# Designing a minibinder against a bacterial UspA domain-containing protein

Our target is a bacterial UspA domain-containing protein: MKILVGFDGSNVSKAAIALAERHAAAFKAELIIAHSMVGGPEVPRKDFQIAENNLEHEKNRLLDKNVPCESILSVRGLQSGEDLVKLAEENEVDEIIIGVRRRSKVGKLLFGSTAQYVILTASCPVISVK

We start from this minibinder: MLFTVTLYAILEDGKFEALMNQKIIAPSFDGVLYFVDIRLPKLQSKIKRSKAKKFRLEIKDENGKVLFGTTVDKGEADDLRERFGLPQ

Computed backbone of the complex, before any changes:
């Protein structure tokens, strides 16, 4: 079983990894932790550094706990939701786990464009974590 | 295109220790070289902190073919841009 986790270093994406870690233990699954960078190869240097540092940290933490894990930094110029769906197809994953930030305006619940796209478009189960 | 960038320390017993290992999806090899260029200070720091005397940077394609590989001594840590063939 393969689980794709969308990760951008945010608290909700760290919560997504935590849930994926529990699923890996329960289902003997392997994790793919992916950071899709909007803007592709022209993303500012500091943003690359932060993304790589965050991915390295989480990958090492999971490997130290004997969770099979790979990390992917994607800079191919796709919007992050589109990129995550494509990664799920390319890696034949069984589920996607993403963090979502709930934005509350009076009487409305809003999701980010990445989460909205993945939930509506992915061909495998999607689990959102807030 | 999927690439894997790995910085190895070469230990005294001949074993390789991965100091950095990152899979990158980029439109071309030039995109991966840009990533290596951005990470030069971190690569330099990892080399200087390690007890090993020799280090190897490898860039592999999705099939594991080494597209770029070079070995540097610890004393060359300040010359990584030149040793890795990166633009000035």
């Amino acid at each position: 079983m393969k689980i794709l986790v969308g990760f951008d270093g945010s608290n909700v994406s760290k919560a997504a990894i935590a849930l994926a870690e529990r699923h890996a233990a329960a289902f003997k699954a392997e994790l793919i932790i992916a950071h899709s960078m909007v803007g592709g190869p022209e993303v500012p240097r500091k943003d690359f550094q932060i993304a790589e540092n965050n991915l390295e940290h989480e990958k090492n933490r999971l490997l130290d706990k004997n969770v099979p894990c790979e990390s992917i930094l994607s800079v191919r110029g796709l919007q992050s939701g589109e990129d995550l769906v494509k990664l799920a197809e390319e890696n034949e994953v069984d589920e996607i786990i993403i963090g979502v930030r709930r934005r509350s305006k009076v009487g409305k619940l809003l999701f980010g464009s990445t989460a909205q796209y993945v939930i509506l478009t992915a061909s495998c189960p999607v689990i959102s974590v807030k | 295109m999927l690439f894997t960038v790995t910085l190895y320390a070469i230990l005294e017993d001949g074993k390789f220790e991965a100091l950095m290992n990152q899979k990158i999806i980029a439109p071309s090899f030039d995109g991966v070289l840009y990533f290596v260029d951005i990470r030069l200070p971190k690569l330099q720091s990892k080399i200087k902190r390690s007890k090993a005397k020799k280090f190897r940077l490898e860039i592999k394609d999705e099939n594991g073919k080494v597209l770029f590989g070079t070995t540097v001594d610890k004393g060359e840590a300040d010359d990584l841009r030149e040793r890795f063939g990166l633009p000035q």

All the structures and binding effects that follow are computed, not measured.

## Round 1: K23H

We begin with K23H, which probably leaves the modelled binder holding the target less tightly. In the parent sequence, K23 on strand 2 forms a salt bridge with target E70, rests against I72 and pairs its backbone with L73. With histidine, the binder cannot be placed reliably. Lysine's reach and charge may both matter, and we keep it.

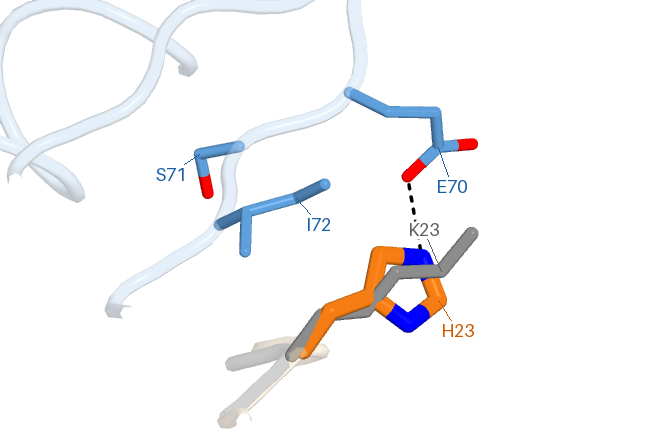
K23H beside target E70, S71 and I72, with the old side chain gray, the new one orange and target residues blue. Here and below, any dashes link polar atoms that lie close in one sampled model; a bond that most other predictions lack is treated as absent in the text.

## Round 2: I25K

Here I25K lowers predicted binding. Further along strand 2, I25 lies against target I72, S74 and R76, while its backbone hydrogen-bonds to L73 and V75. Lysine gives no dependable complex, plausibly because it trades compact hydrophobic packing for a positive charge near target R76. Isoleucine stays.

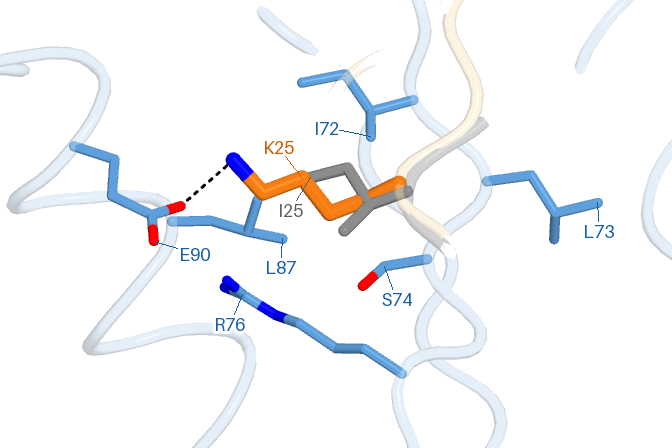
I25K among target I72, S74, R76 and their neighbours.

## Round 3: K46H

Adding K46H to the binder should make little difference to predicted binding. K46, on helix 1, forms a salt bridge with target E56, whereas histidine only grazes that residue. The bridge therefore seems dispensable, but with nothing gained, we keep the parent sequence.

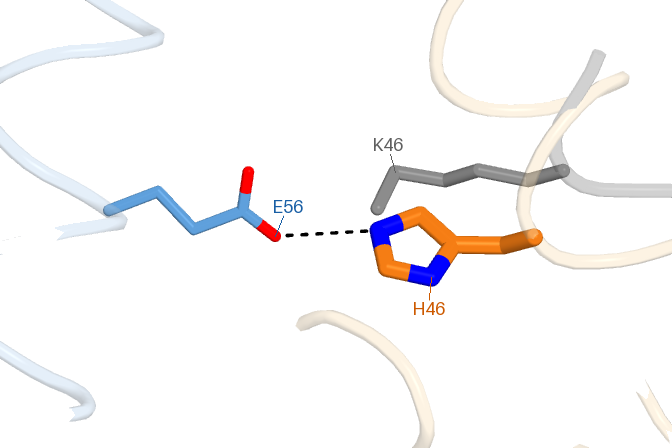
K46H opposite target E56.

## Round 4: Y34F

Y34F probably leaves the modelled binder holding on about as tightly. Both rings sit against target F48 from helix 1, so removing the hydroxyl preserves the aromatic contact. In this background the ring appears sufficient. We stay with tyrosine.

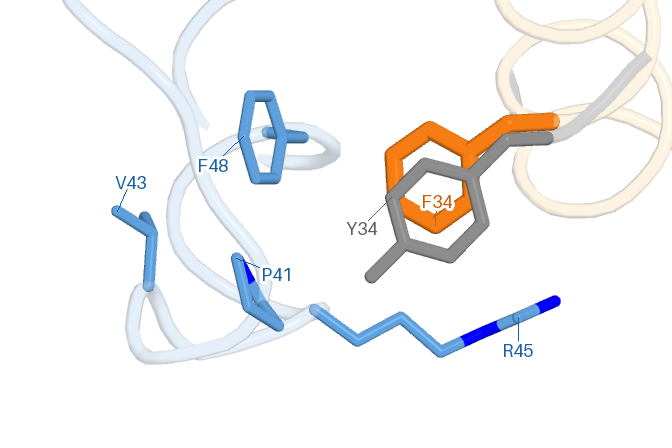
Y34F with target P41, V43, R45 and F48.

## Round 5: P27V

Here P27V keeps predicted binding steady. The proline, in a binder loop, leans on target P41. Valine meets target R76 instead, and binder Y34 loses its contact with target F48. These changes may roughly cancel, and the mutation is not carried forward.

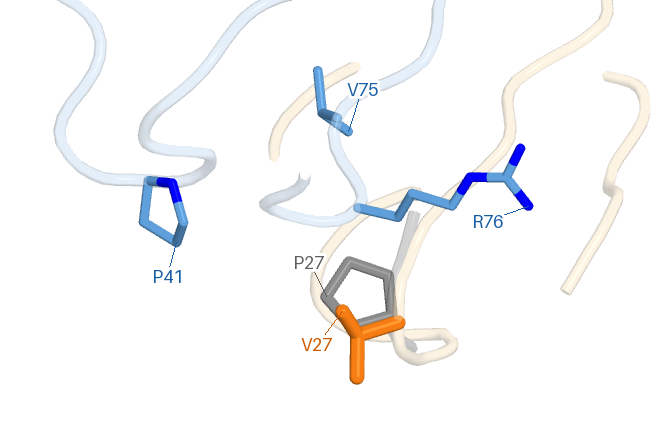
P27V near target P41, V75 and R76.

## Round 6: I25D

Adding I25D should make binding much weaker, according to the prediction. Where isoleucine nestles against target I72, S74 and R76, aspartate yields no trustworthy arrangement. You might expect an acid to suit that arginine, but losing hydrophobic packing and stripping water from a short, charged side chain likely cost more. We keep I25.

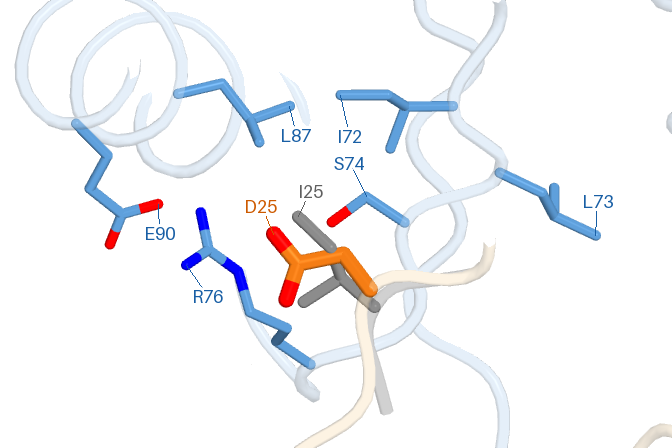
I25D facing target I72, S74, R76 and nearby residues.

## Round 7: K23A

With K23A, the binder is predicted to hold the target less tightly. Alanine has neither the charge for target E70 nor lysine's long stem to lay against I72, and the binder's placement becomes uncertain. As with histidine, this suggests that the side chain helps secure the backbone pairing. K23 remains.

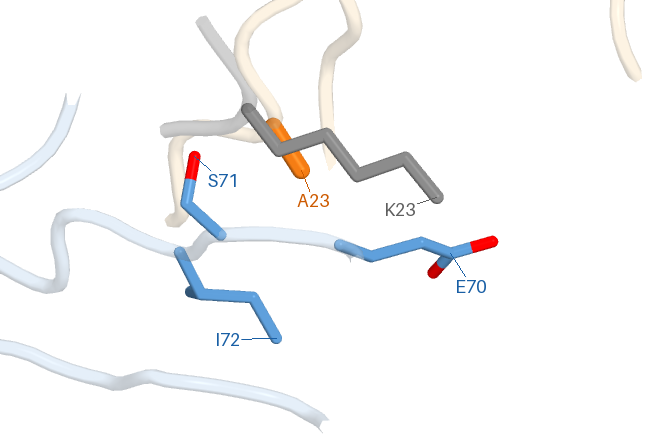
K23A alongside target E70, S71 and I72.

## Round 8: D37S

Here D37S leaves computed binding about level. On helix 1, D37 engages target R45 through a salt bridge and a backbone hydrogen bond, while serine makes no lasting target contact. Perhaps competition from water makes this charge pair worth little. The parent sequence stands.

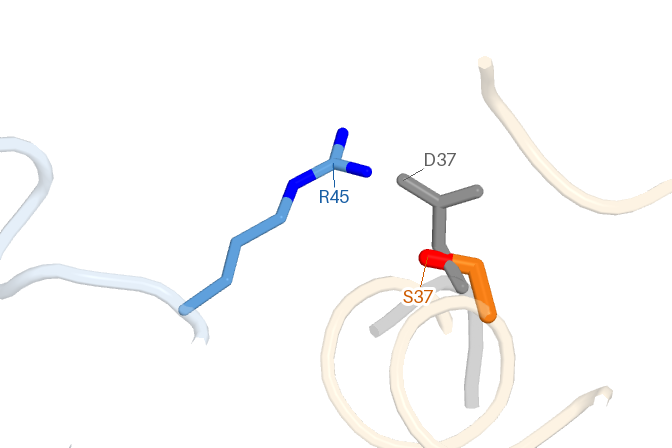
D37S next to target R45.

## Round 9: I38A

Adding I38A to the binder should make predicted binding tighter. From helix 1, isoleucine presses against target R45, F48 and Q49. Alanine retains just the R45 packing and the backbone hydrogen bond to Q49.

So why would less side chain help? Look at the neighbours. Binder Y34 gains a hydrogen bond to the backbone of target V43, and binder K42 now lies against target E52, although binder R39 stops doing so. A smaller residue may let the helix settle more comfortably. I38A enters the parent sequence.

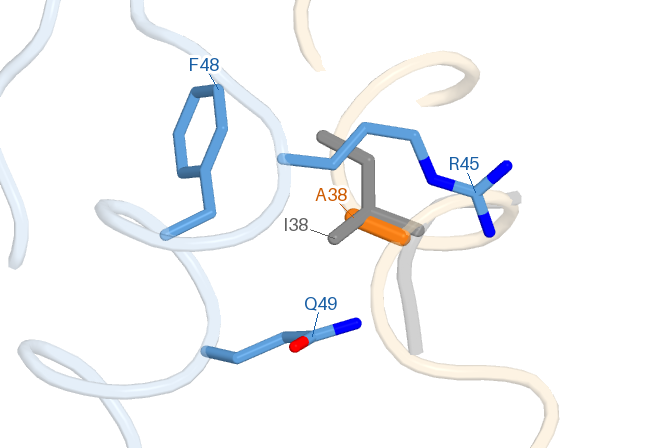
I38A against target R45, F48 and Q49.

## Round 10: K23N/I24Y/I25Q/A38E

Together, K23N/I24Y/I25Q/A38E probably leave the modelled binder holding on far less tightly. We remove the lysine that pairs with target E70 and the isoleucine that covers target I72, S74, R76 and L87. We also enlarge binder I24, which skims target L73 and V75, and put an acid where alanine meets target R45. No reliable complex emerges, so we cannot apportion the loss. We drop the set.

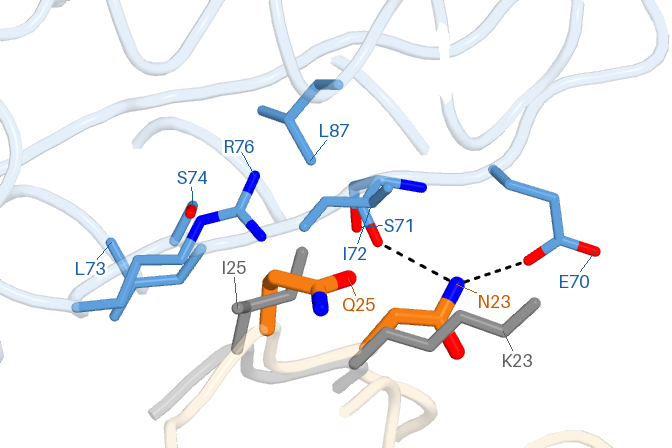
I25Q and K23N along the target stretch from E70 to R76.

## Round 11: G31F/A38N/R39Q/K46H

Here G31F/A38N/R39Q/K46H, all on helix 1, lowers predicted binding. Some contacts are new: F31 reaches target P41, F48 and V75, where glycine hardly met P41, and N38 adds a hydrogen bond to target R45.

But Q39 merely rests on target E52, giving up arginine's salt bridge there and its hydrogen bond to N53. H46 loses the bridge to target E56, and binder Y34 loses its bond to target V43. The losses seem to outweigh the gains, though no mutation can be singled out. We keep none.

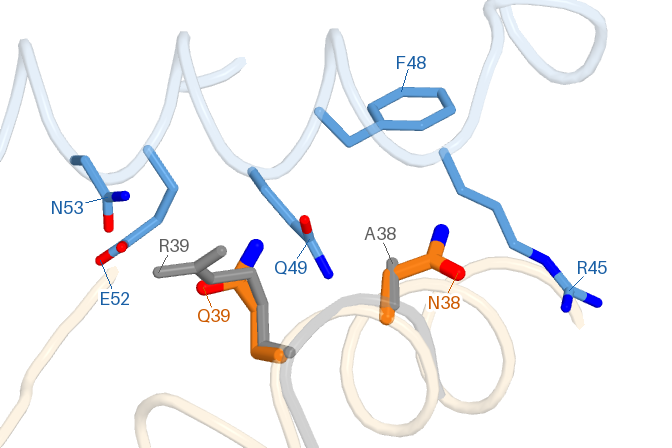
A38N and R39Q with target R45, F48, Q49, E52 and N53.

## Round 12: I24Q

Adding I24Q is expected to make binding much weaker. Binder I24 only brushes target L73 and V75, yet with glutamine there is no convincing bound structure. Those light contacts don't explain so large an effect. Perhaps a hydrophobic residue here supports strand 2 itself. We retain isoleucine.

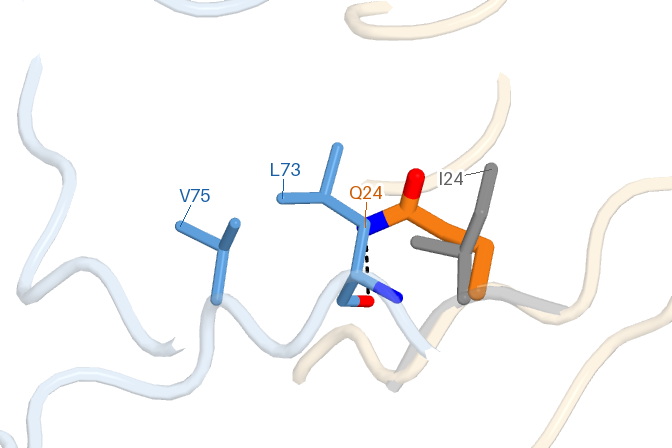
I24Q beside target L73 and V75.

## Round 13: R39M

R39M probably leaves the modelled binder gripping the target more tightly. In the parent sequence, this helix 1 arginine touches target Q49, forms a salt bridge with E52 and hydrogen-bonds to N53. Methionine gives up the polar bonds and lies across target F48, Q49 and E52.

Meanwhile, binder I24 closes onto target L73 and V75, and binder A38 reaches target F48, although binder D37 loses its backbone hydrogen bond to target R45. A flexible, nonpolar side chain seems to allow a snugger fit around F48. We carry R39M forward.

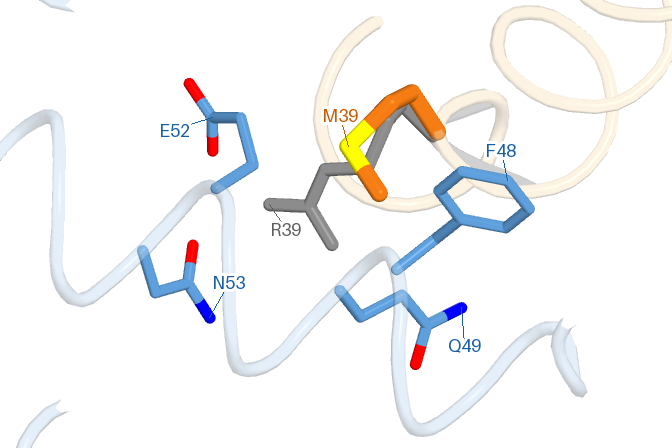
R39M among target F48, Q49, E52 and N53.

## Round 14: N21T

Here N21T keeps predicted binding steady. This strand 2 position hydrogen-bonds to target K59 through its backbone, which threonine does too, likely explaining the tolerance. Binder I24 slips off target V75 at no evident cost. We stay with N21.

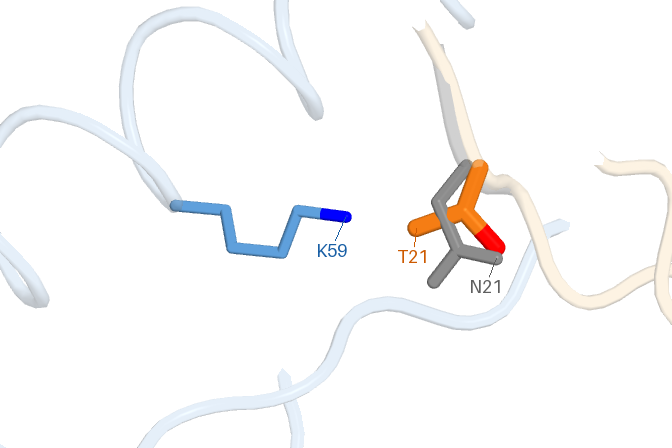
N21T near target K59.

## Round 15: I25F

Adding I25F to the binder should weaken predicted binding. Phenylalanine preserves the backbone pairing with target L73 and V75 and the contacts with S74 and R76, but exchanges I72 for L87. Binder Y34 also gains packing against target V43. Hydrophobicity alone appears insufficient: the ring may fit less well than a compact, branched side chain. We keep I25.

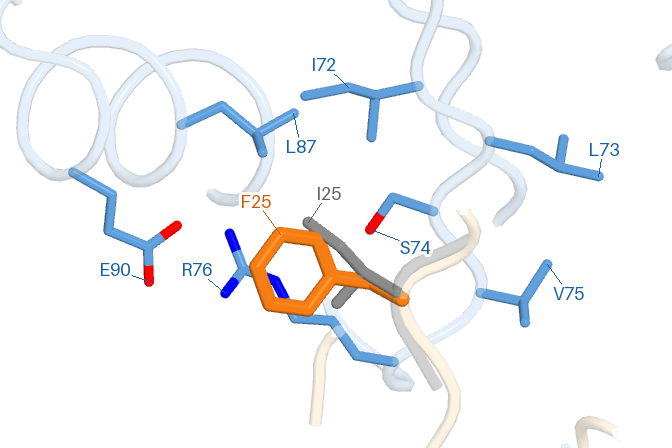
I25F amid target residues including I72, S74, R76 and L87.

## Round 16: I24V/A26I/V32A/K46R

With I24V/A26I/V32A/K46R, the binder is predicted to hold on more tightly. On strand 2, V24 retreats from target V75 and only skims L73, while I26 settles onto V75, which alanine scarcely reached. On helix 1, position 32 has no persistent target contact before or after, and R46 preserves the salt bridge to target E56.

The new packing at position 26 is a tempting explanation, but no variant tests it alone. The whole set joins the parent sequence.

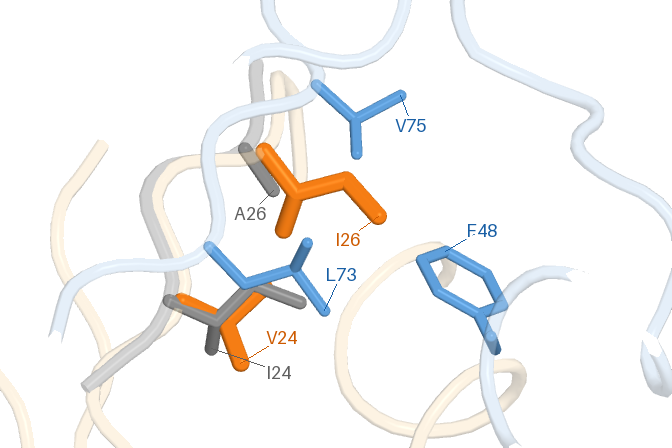
I24V and A26I with target F48, L73 and V75.

## Round 17: N21Y/K23N/I25L/Y34I

Here N21Y/K23N/I25L/Y34I lowers computed binding. Y21 adds packing against target K59. N23 touches target I72 and hydrogen-bonds to the S71 backbone, but forfeits the E70 salt bridge. L25 maintains the strand pairing while losing target I72.

On helix 1, I34 gives up tyrosine's hydrogen bond to target V43 and its close contact with R45 and F48. Binder M39 also leaves target F48, and binder R81 comes near the like-charged target R45. Any of these losses, or that repulsion, could contribute. We discard the set.

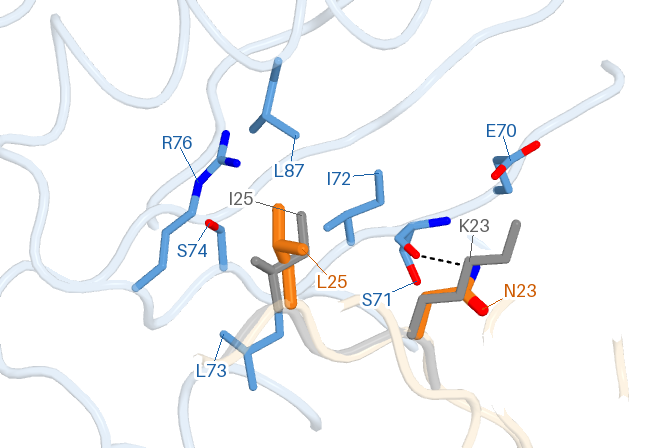
I25L and K23N beside target E70, S71, I72, S74, R76 and their neighbours.

## Round 18: I25V

Adding I25V should leave predicted binding essentially unchanged. Valine reproduces isoleucine's contacts with target I72, S74 and R76 and its backbone bonds to L73 and V75. Both residues branch at the beta carbon, which suits a strand, so that shape may matter more than the extra carbon. The parent sequence stands.

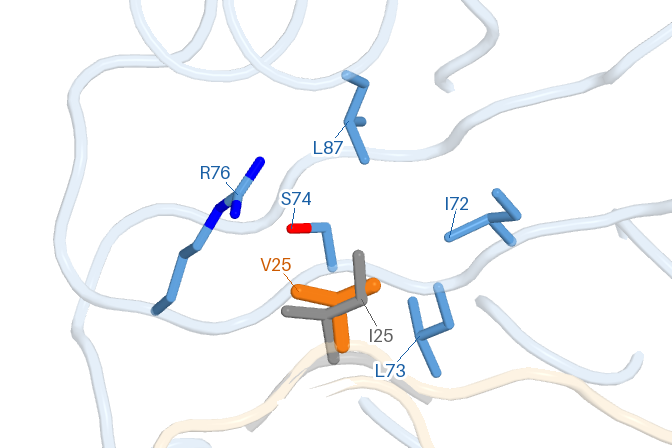
I25V against target I72, L73, S74, R76 and L87.

## Round 19: E76Q

E76Q probably leaves the modelled binder holding on about as tightly. This binder loop position makes no sustained contact with the target as either glutamate or glutamine, so its charge seems to matter little. We keep E76.

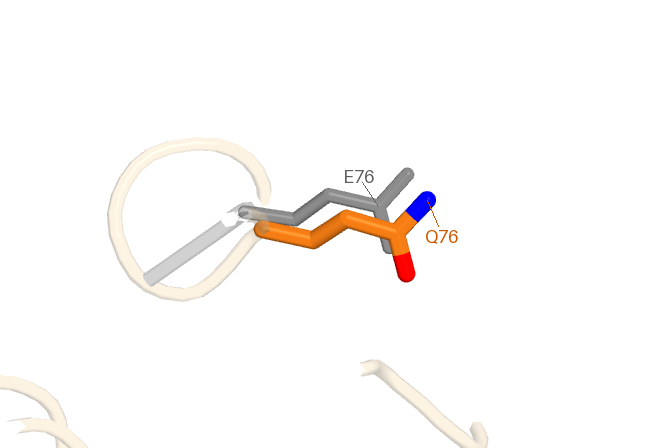
E76Q on the binder, with no target residue close enough to draw.

## What this target wants from a binder

Our best design comes from round 16. It carries I24V/A26I/V32A/I38A/R39M/K46R, its interface is modelled with confidence, and its predicted binding is far better than that of the starting sequence.

Here is its sequence: MLFTVTLYAILEDGKFEALMNQKVIIPSFDGALYFVDAMLPKLQSRIKRSKAKKFRLEIKDENGKVLFGTTVDKGEADDLRERFGLPQ

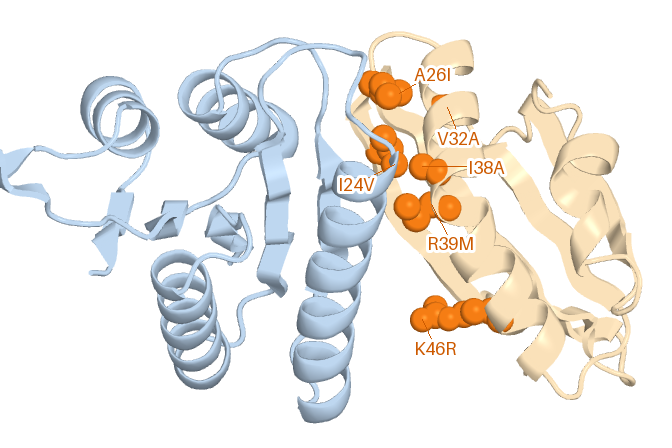
The final complex, with the target pale blue, the binder pale orange and side chains that differ from the start as orange spheres.

So what should you take away? First, the predictions favor a binder strand that pairs its backbone with target L73 and V75. They prefer lysine at binder position 23, reaching target E70, and isoleucine or valine at 25, against target I72, S74 and R76. Position 24 does best with a branched hydrophobic residue, and the best design also places I26 on target V75.

Second, they favor a helix fitted closely around target F48, with a small residue at binder position 38 and methionine at 39. The binder's aromatic Y34 and F35 complete that patch, and K42 bridges to target E52 and E56, although F35 and K42 are never varied. The salt bridges from binder positions 37 and 46 each appear expendable.

Finally, the predictions argue against alanine or histidine at binder position 23, glutamine at 24, a charge or a large ring at 25, and bulk at 38. On this surface, they seem to reward side chains that let the strand and helix sit snugly together against the target.